Side-chain replacements in a minibinder for a SagB/ThcOx family dehydrogenase

The target, a SagB/ThcOx family dehydrogenase from a Bryobacterales bacterium: MKPRTSHHDHAPAPVPAARRTAAAGRILLSEPAPLAARLDECLRKRRSTREYAEAPVHLNELAALLWAAQGITSPGGLRTAPSAGAIYPLKSYVLAFRVQGLAAGFYSFDPEQNALVLLAKGDKQERVTKACGDQQCVAECAAGLLLSAWYGRLRREFGDAAERLALMEAGHIGQNWHLAAAALGLGSVSIGKMDPVAMKLLLPIPEDEHPLYLLITGKV

The starting binder, 93 residues long: MINKDEMLEIVKDADIAVEFYNPETKESVIIAVKKIAENVPEVYVILNDGGEEYRVYKYIPKPLKGIGDEFYVEIVRDILEENGYEIVGEKRK

The predicted pose of the binder on its target:
């Protein structure tokens, strides 16, 4: 029985990151904030929020958002959001700007180990905002989740439908993110307007991945 | 992959080109941008590991309002300088 993997080894990023891809310490997300609100309350409260307070989001809140988006909920590796063929082609990356308990930087999220791995340090919010067309909500958010597609197995199994299926999955993930934000009293919104070439050059994303969607959050 | 003469033609034709070098690894990266039509940049990332050949990534983004050609250079520079690269040459038309 072959283990199912969410991602294969890929081409390197077009702009070399550290010559160490191995380096980074991992940050375990072992203490997520509880998502205790009723589902109907979250559905009622959820709004696209584009104005955020300066206060940081706490790491345990970000951990809860990441679990809602990409959490594993079965021994077989099924997740909170459905995926065609259980392939999970969307790689998750965190942009941390103002997160208490997490240094500003760009991280990959590993849902199997429930951990963040630092890929690039430093606050890139100004650059990311410009790559998103100067949207003020991106300039003001505390953190973002960038979804990036690797189409390999998805295209092999679903052919011409692969891109459509990946976009629908991004929508599933996004709504989970937004419902969890509502449960935590955070604001959130989806950002579809971005320059994916700029994002790929700004952030050390493998060349064979395609940035699709950015989900942001912040205190209100 | 391209040879040195092909790389030099890309750099010569570019409106902006910046060369980065990592003295620890002996690797180089060139970011080159050329406008091929109004608001249509062509962006190259050209890599060399110390040998005779260059790996080339070519992109034609659709920039959002306010994104100029310099922006692509700046974001590549941000990454490279964090990773031990130094600017060793640049040109702008």

The site combines a proline-rich target loop, P14 to A18, with two partly helical stretches, K124 to G133 and K193 to E207. The binder lays its second helix across them, flanked by the preceding loop and several strands. All structures and effects here come from computer prediction, with nothing measured in a laboratory. Each step alters the parent sequence, meaning the best binder so far.

The first step is L80→I, at a helix position touching target V15. Predicted binding holds steady, and the parent sequence stays. Isoleucine reaches target V15 and P16, apparently serving as an equivalent hydrophobic side chain.

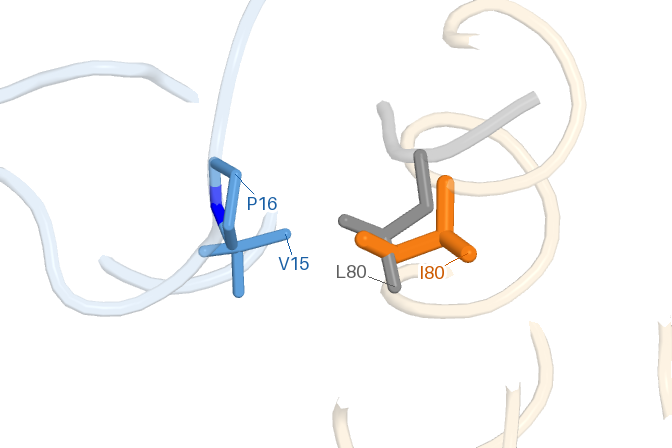
L80→I beside target V15 and P16, with the old side chain gray, the new one orange and target residues blue. Dashes in these pictures mark polar contacts in a single prediction; a bond that most other predictions lack is treated as absent in the text.

The next step pairs Y57→I with V76→F. Y57, on the fourth strand, rests against target P14 and E207, while V76, on the helix, meets target V15 and L201. The pair is expected to hurt badly and is dropped. The binder can no longer be placed reliably, so contacts cannot show which replacement is responsible.

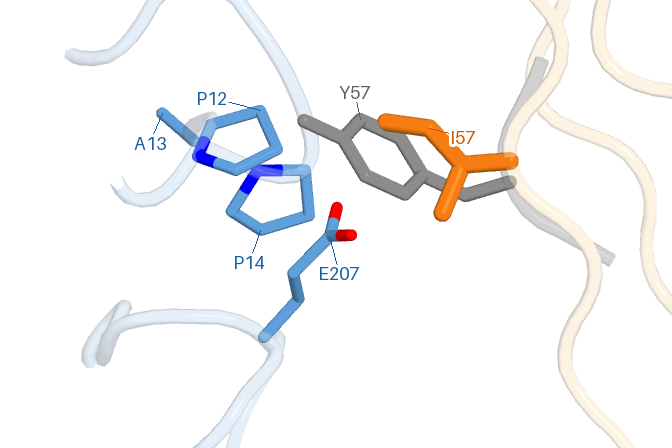
Y57→I with target P12, A13, P14 and E207.

Y72→K replaces a helix tyrosine that hydrogen-bonds to target D195 and lies against target A198. Computed binding goes down sharply, and tyrosine stays. No dependable complex emerges. Lysine could in principle pair with aspartate, but probably cannot supply the ring's packing.

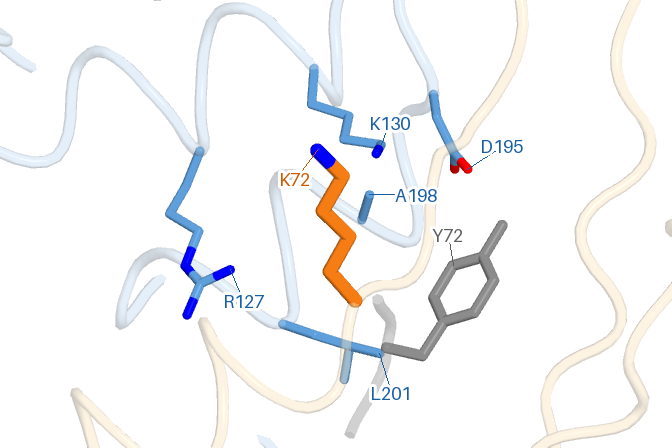
Y72→K laid onto the earlier pose, with target R127, K130, D195, A198 and L201.

E82→A and Y85→A shorten a helix glutamate that forms a salt bridge with target K124 and a loop tyrosine that grazes target P16. Predicted binding is about the same, and neither is kept. Neither alanine holds a contact, suggesting that both original interactions are dispensable.

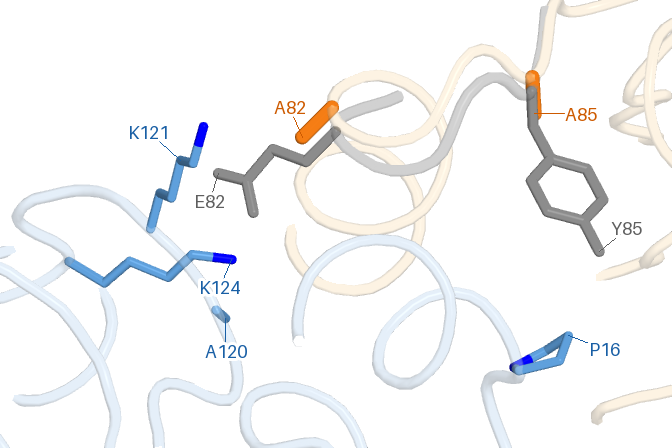
E82→A and Y85→A with target P16, A120, K121 and K124.

E24→D, in a loop without lasting target contact, comes with F71→L, where the helix phenylalanine touches target R127, K130 and A131. Computed binding stays level, leaving the parent sequence in place. Leucine retains only target K130. Binder L64 and G66 also lose contacts, but new packing by binder L64 and Y72 may compensate.

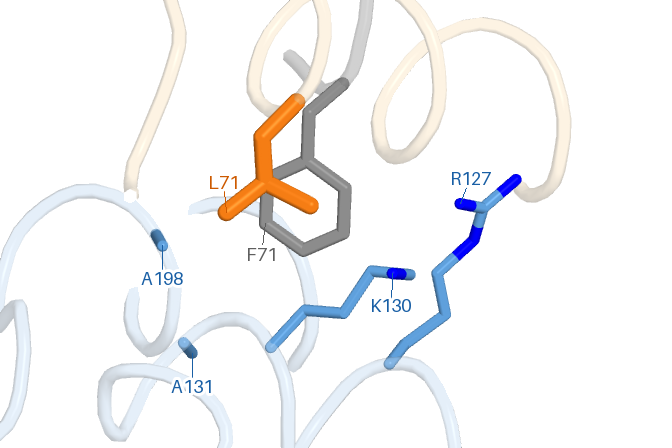
F71→L with target R127, K130, A131 and A198.

I60→E changes a loop residue with no stable target partner, and the accompanying E74→Q changes a helix residue salt-bridged to target R127. Together they are predicted to improve binding, and both enter the parent sequence. Q74 still lies against target R127, E60 finds no partner, and binder F71 gains target A198. These contacts do not clearly explain the gain, and neither replacement can be credited alone.

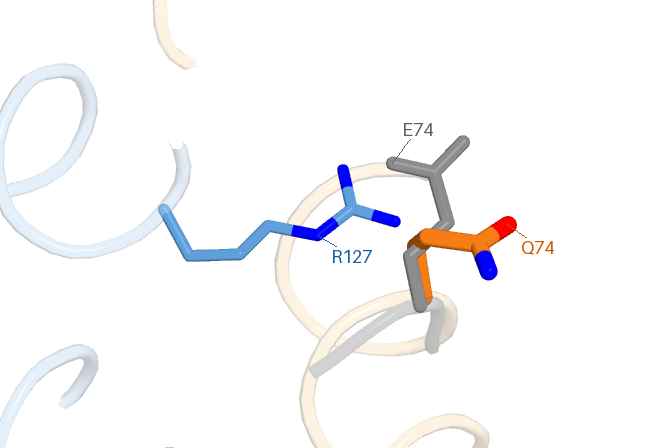
E74→Q beside target R127.

Q74→I then replaces the glutamine resting on target R127. No real change in binding is expected, so glutamine remains. Isoleucine touches the same arginine, while binder I79 picks up target A17 and P204. Position 74 seems not to require a polar group.

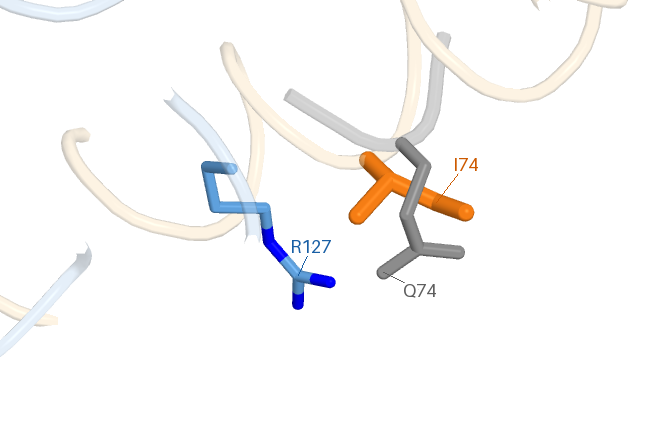
Q74→I beside target R127.

Y72→R revisits the tyrosine that hydrogen-bonds to target D195 and now touches target A198 and L201. It is predicted to impair binding severely and is discarded. As with lysine, no reliable placement is found. Positive charge seems a poor substitute for a rigid ring tipped with a hydroxyl.

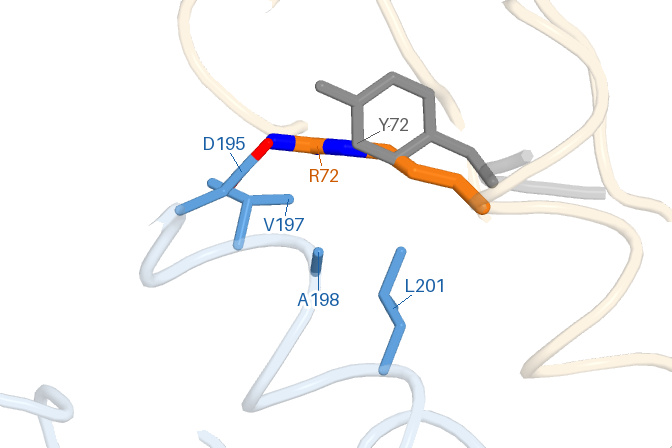
Y72→R laid onto the earlier pose, with target D195, V197, A198 and L201.

Y59→I and I75→Y come together. Y59, on the fourth strand, contacts target P14, V197, K200 and L201; I75, on the helix, sits among target R127, A198, L201 and L202. Computed binding goes far down, and the pair is rejected. The binder docks differently, with I59 only brushing target V197, and Y75 touching that valine and hydrogen-bonding to target D195. Lost packing at 59, excess bulk at 75, or both could be responsible.

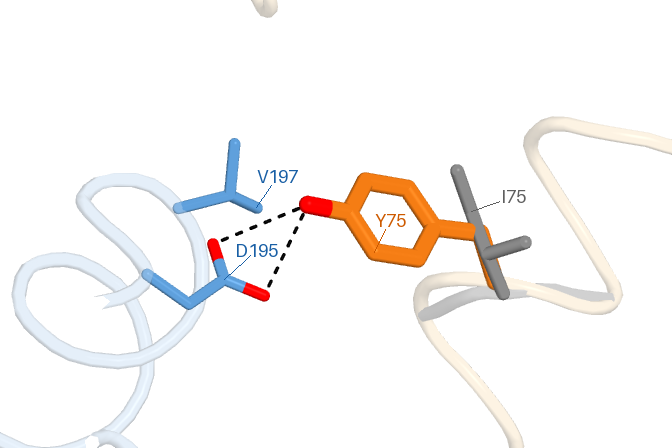
I75→Y with target D195 and V197, the old binder laid onto the new pose.

The following step combines L64→T, at a loop leucine touching target C132, G133, K193 and M194, with E82→D, at the salt bridge to target K124. This is expected to hurt and is not adopted. Aspartate preserves the bridge, but threonine reaches only target G133 and K193. Among other shifts, binder G66 loses its backbone hydrogen bond to target K130. Since position 82 tolerated alanine, the smaller, more polar residue at 64 is the likelier cause.

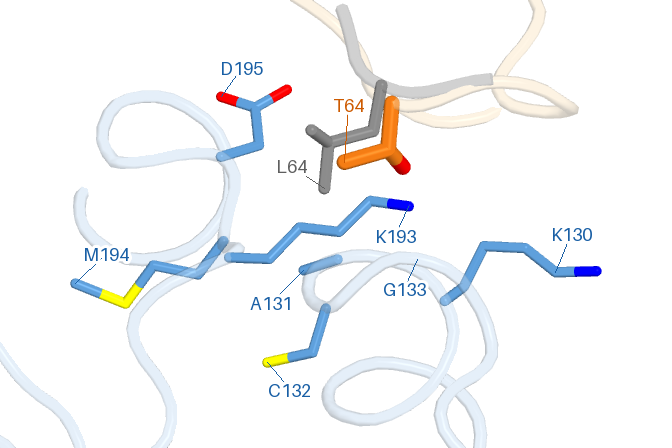
L64→T with target K130 to G133 and K193 to D195.

Y57→I is now made alone, at the tyrosine against target P14 and E207. Predicted binding scarcely moves, and the parent sequence stands. Isoleucine keeps both partners, and binder R55 gains a salt bridge to target E207. This points to V76→F as the main problem in the second step, perhaps through crowding, although the parent sequence has changed since.

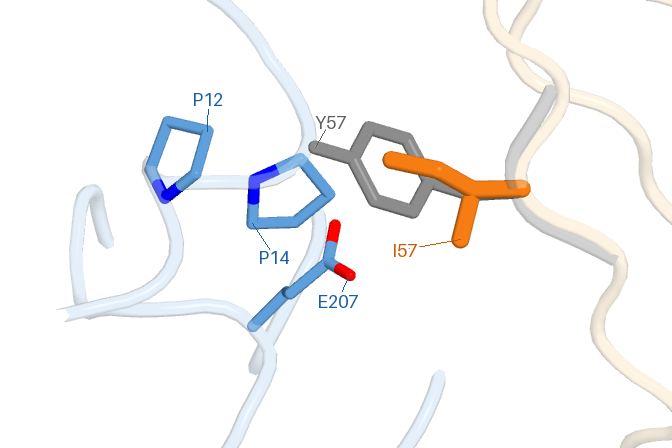
Y57→I with target P12, P14 and E207.

I79→R replaces a helix isoleucine touching target V15 and L202. Computed binding goes up, and arginine joins the parent sequence. It keeps those contacts, adds target P204, and hydrogen-bonds to the backbone of target V15, L201 and L203. Its aliphatic stem probably stands in for isoleucine while its guanidinium tip satisfies backbone carbonyls, outweighing the contacts binder N83 loses with target A17 and A18.

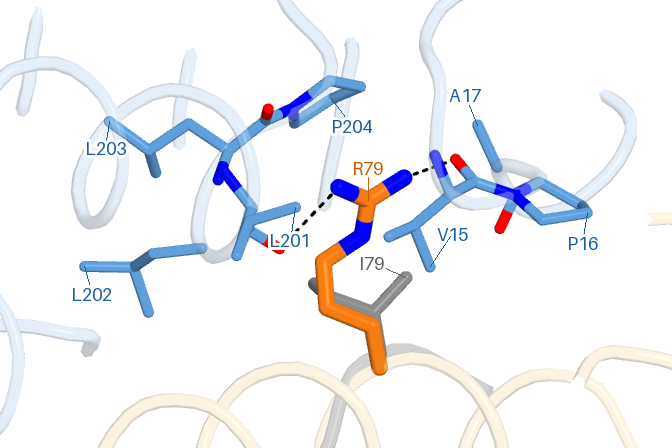
I79→R with target V15 to A17 and L201 to P204.

D78→E lengthens a helix aspartate that forms a salt bridge with target R127. The predicted effect is neutral, and aspartate stays. Glutamate makes the same bridge, suggesting that the flexible arginine accommodates either length.

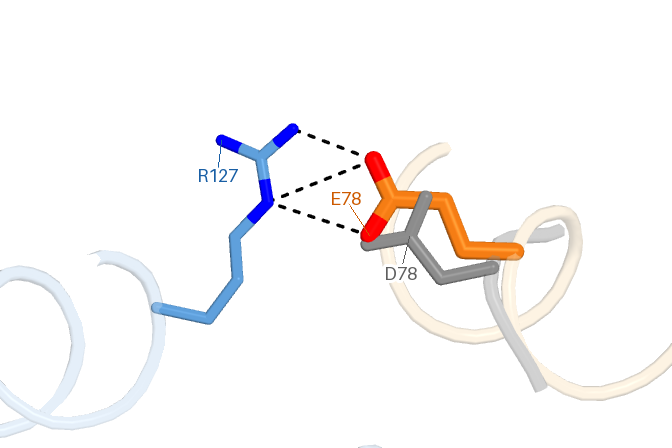
D78→E beside target R127.

P61→R replaces a loop proline lying against target V197. It is predicted to impair binding, so proline remains. Arginine still touches that valine, and binder Y59 gains target K200, so the contacts do not explain the loss. Proline's rigidity may help shape the loop.

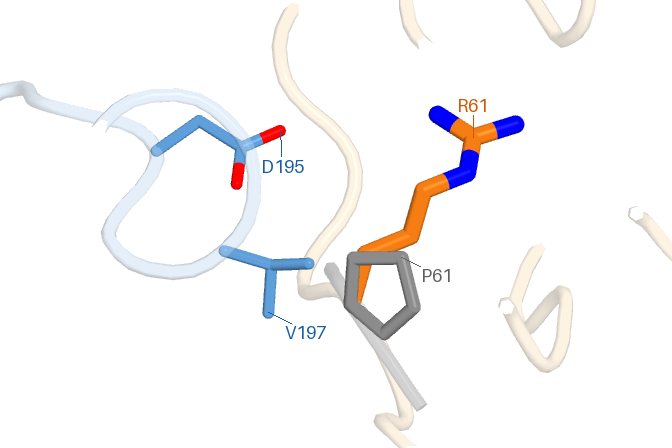
P61→R with target D195 and V197.

V45→T alters a third-strand valine in glancing contact with target P14 and L201. The replacement is expected to hurt and is left behind. Threonine does add a hydrogen bond to the backbone of target P14, but this may not repay the cost of moving a hydroxyl from water into nonpolar surroundings.

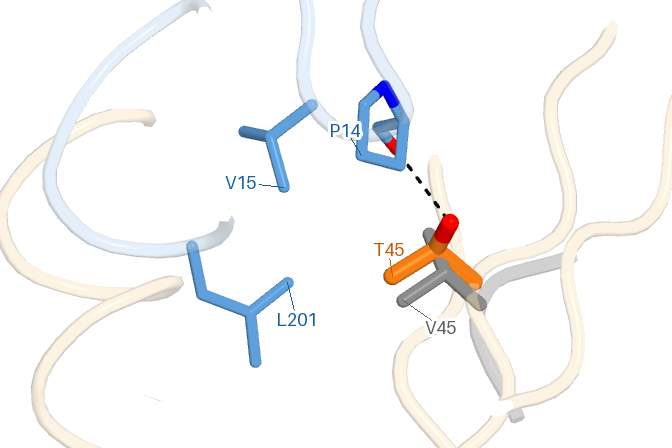
V45→T with target P14, V15 and L201.

L64→W and E82→Y replace the leucine against target C132, G133, K193 and M194 and the glutamate paired with target K124. Computed binding goes down steeply, and neither is retained. Tryptophan keeps the leucine's partners except target C132, while tyrosine loses the bridge and merely skims target K121. A poor fit at 64 would agree with the threonine result, but neither step isolates that position.

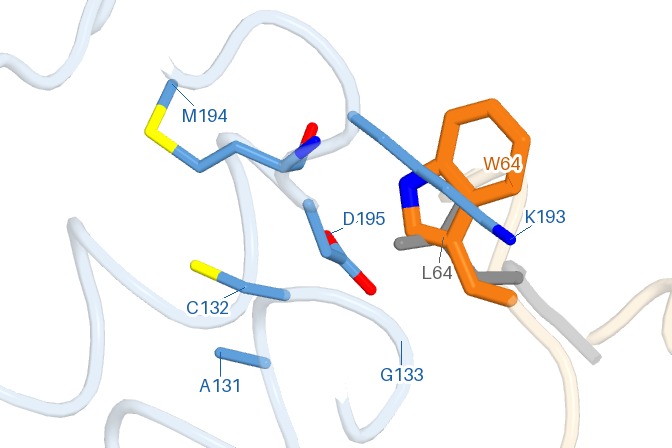
L64→W with target A131 to G133 and K193 to D195.

The best design overall carries I60→E, E74→Q and I79→R. It is predicted to bind far better than the start, with a confidently modelled interface.

Its sequence: MINKDEMLEIVKDADIAVEFYNPETKESVIIAVKKIAENVPEVYVILNDGGEEYRVYKYEPKPLKGIGDEFYVQIVRDRLEENGYEIVGEKRK

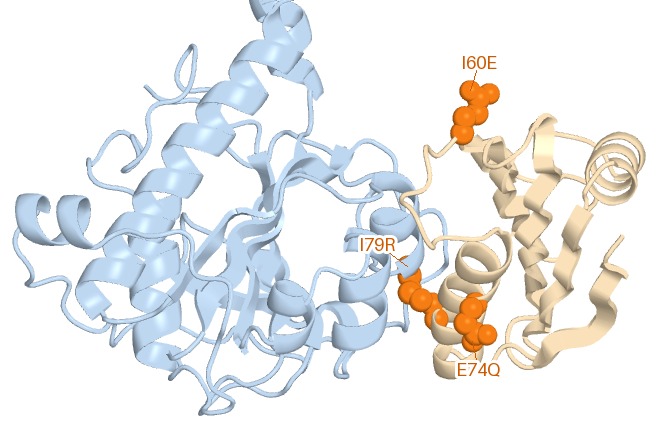
The final complex, with the target pale blue, the binder pale orange and side chains that differ from the start as orange spheres.

For this target, the predictions favor a binder helix with tyrosine at 72, bonding to target D195, and compact hydrophobic residues at 75 and 76 against target V15, A198, L201 and L202. They favor arginine at 79, where it both packs and reaches the target backbone, and the combination of E60 with Q74. Around the helix, they support keeping binder V45 and P61, and probably Y59 and L64, which were changed only in pairs.

Binder positions 57, 71, 74, 78, 80, 82 and 85 appear more forgiving. The predictions argue against lysine or arginine at 72, threonine at 45 and arginine at 61, and less certainly against aromatic bulk at 75 or 76 and either threonine or tryptophan at 64.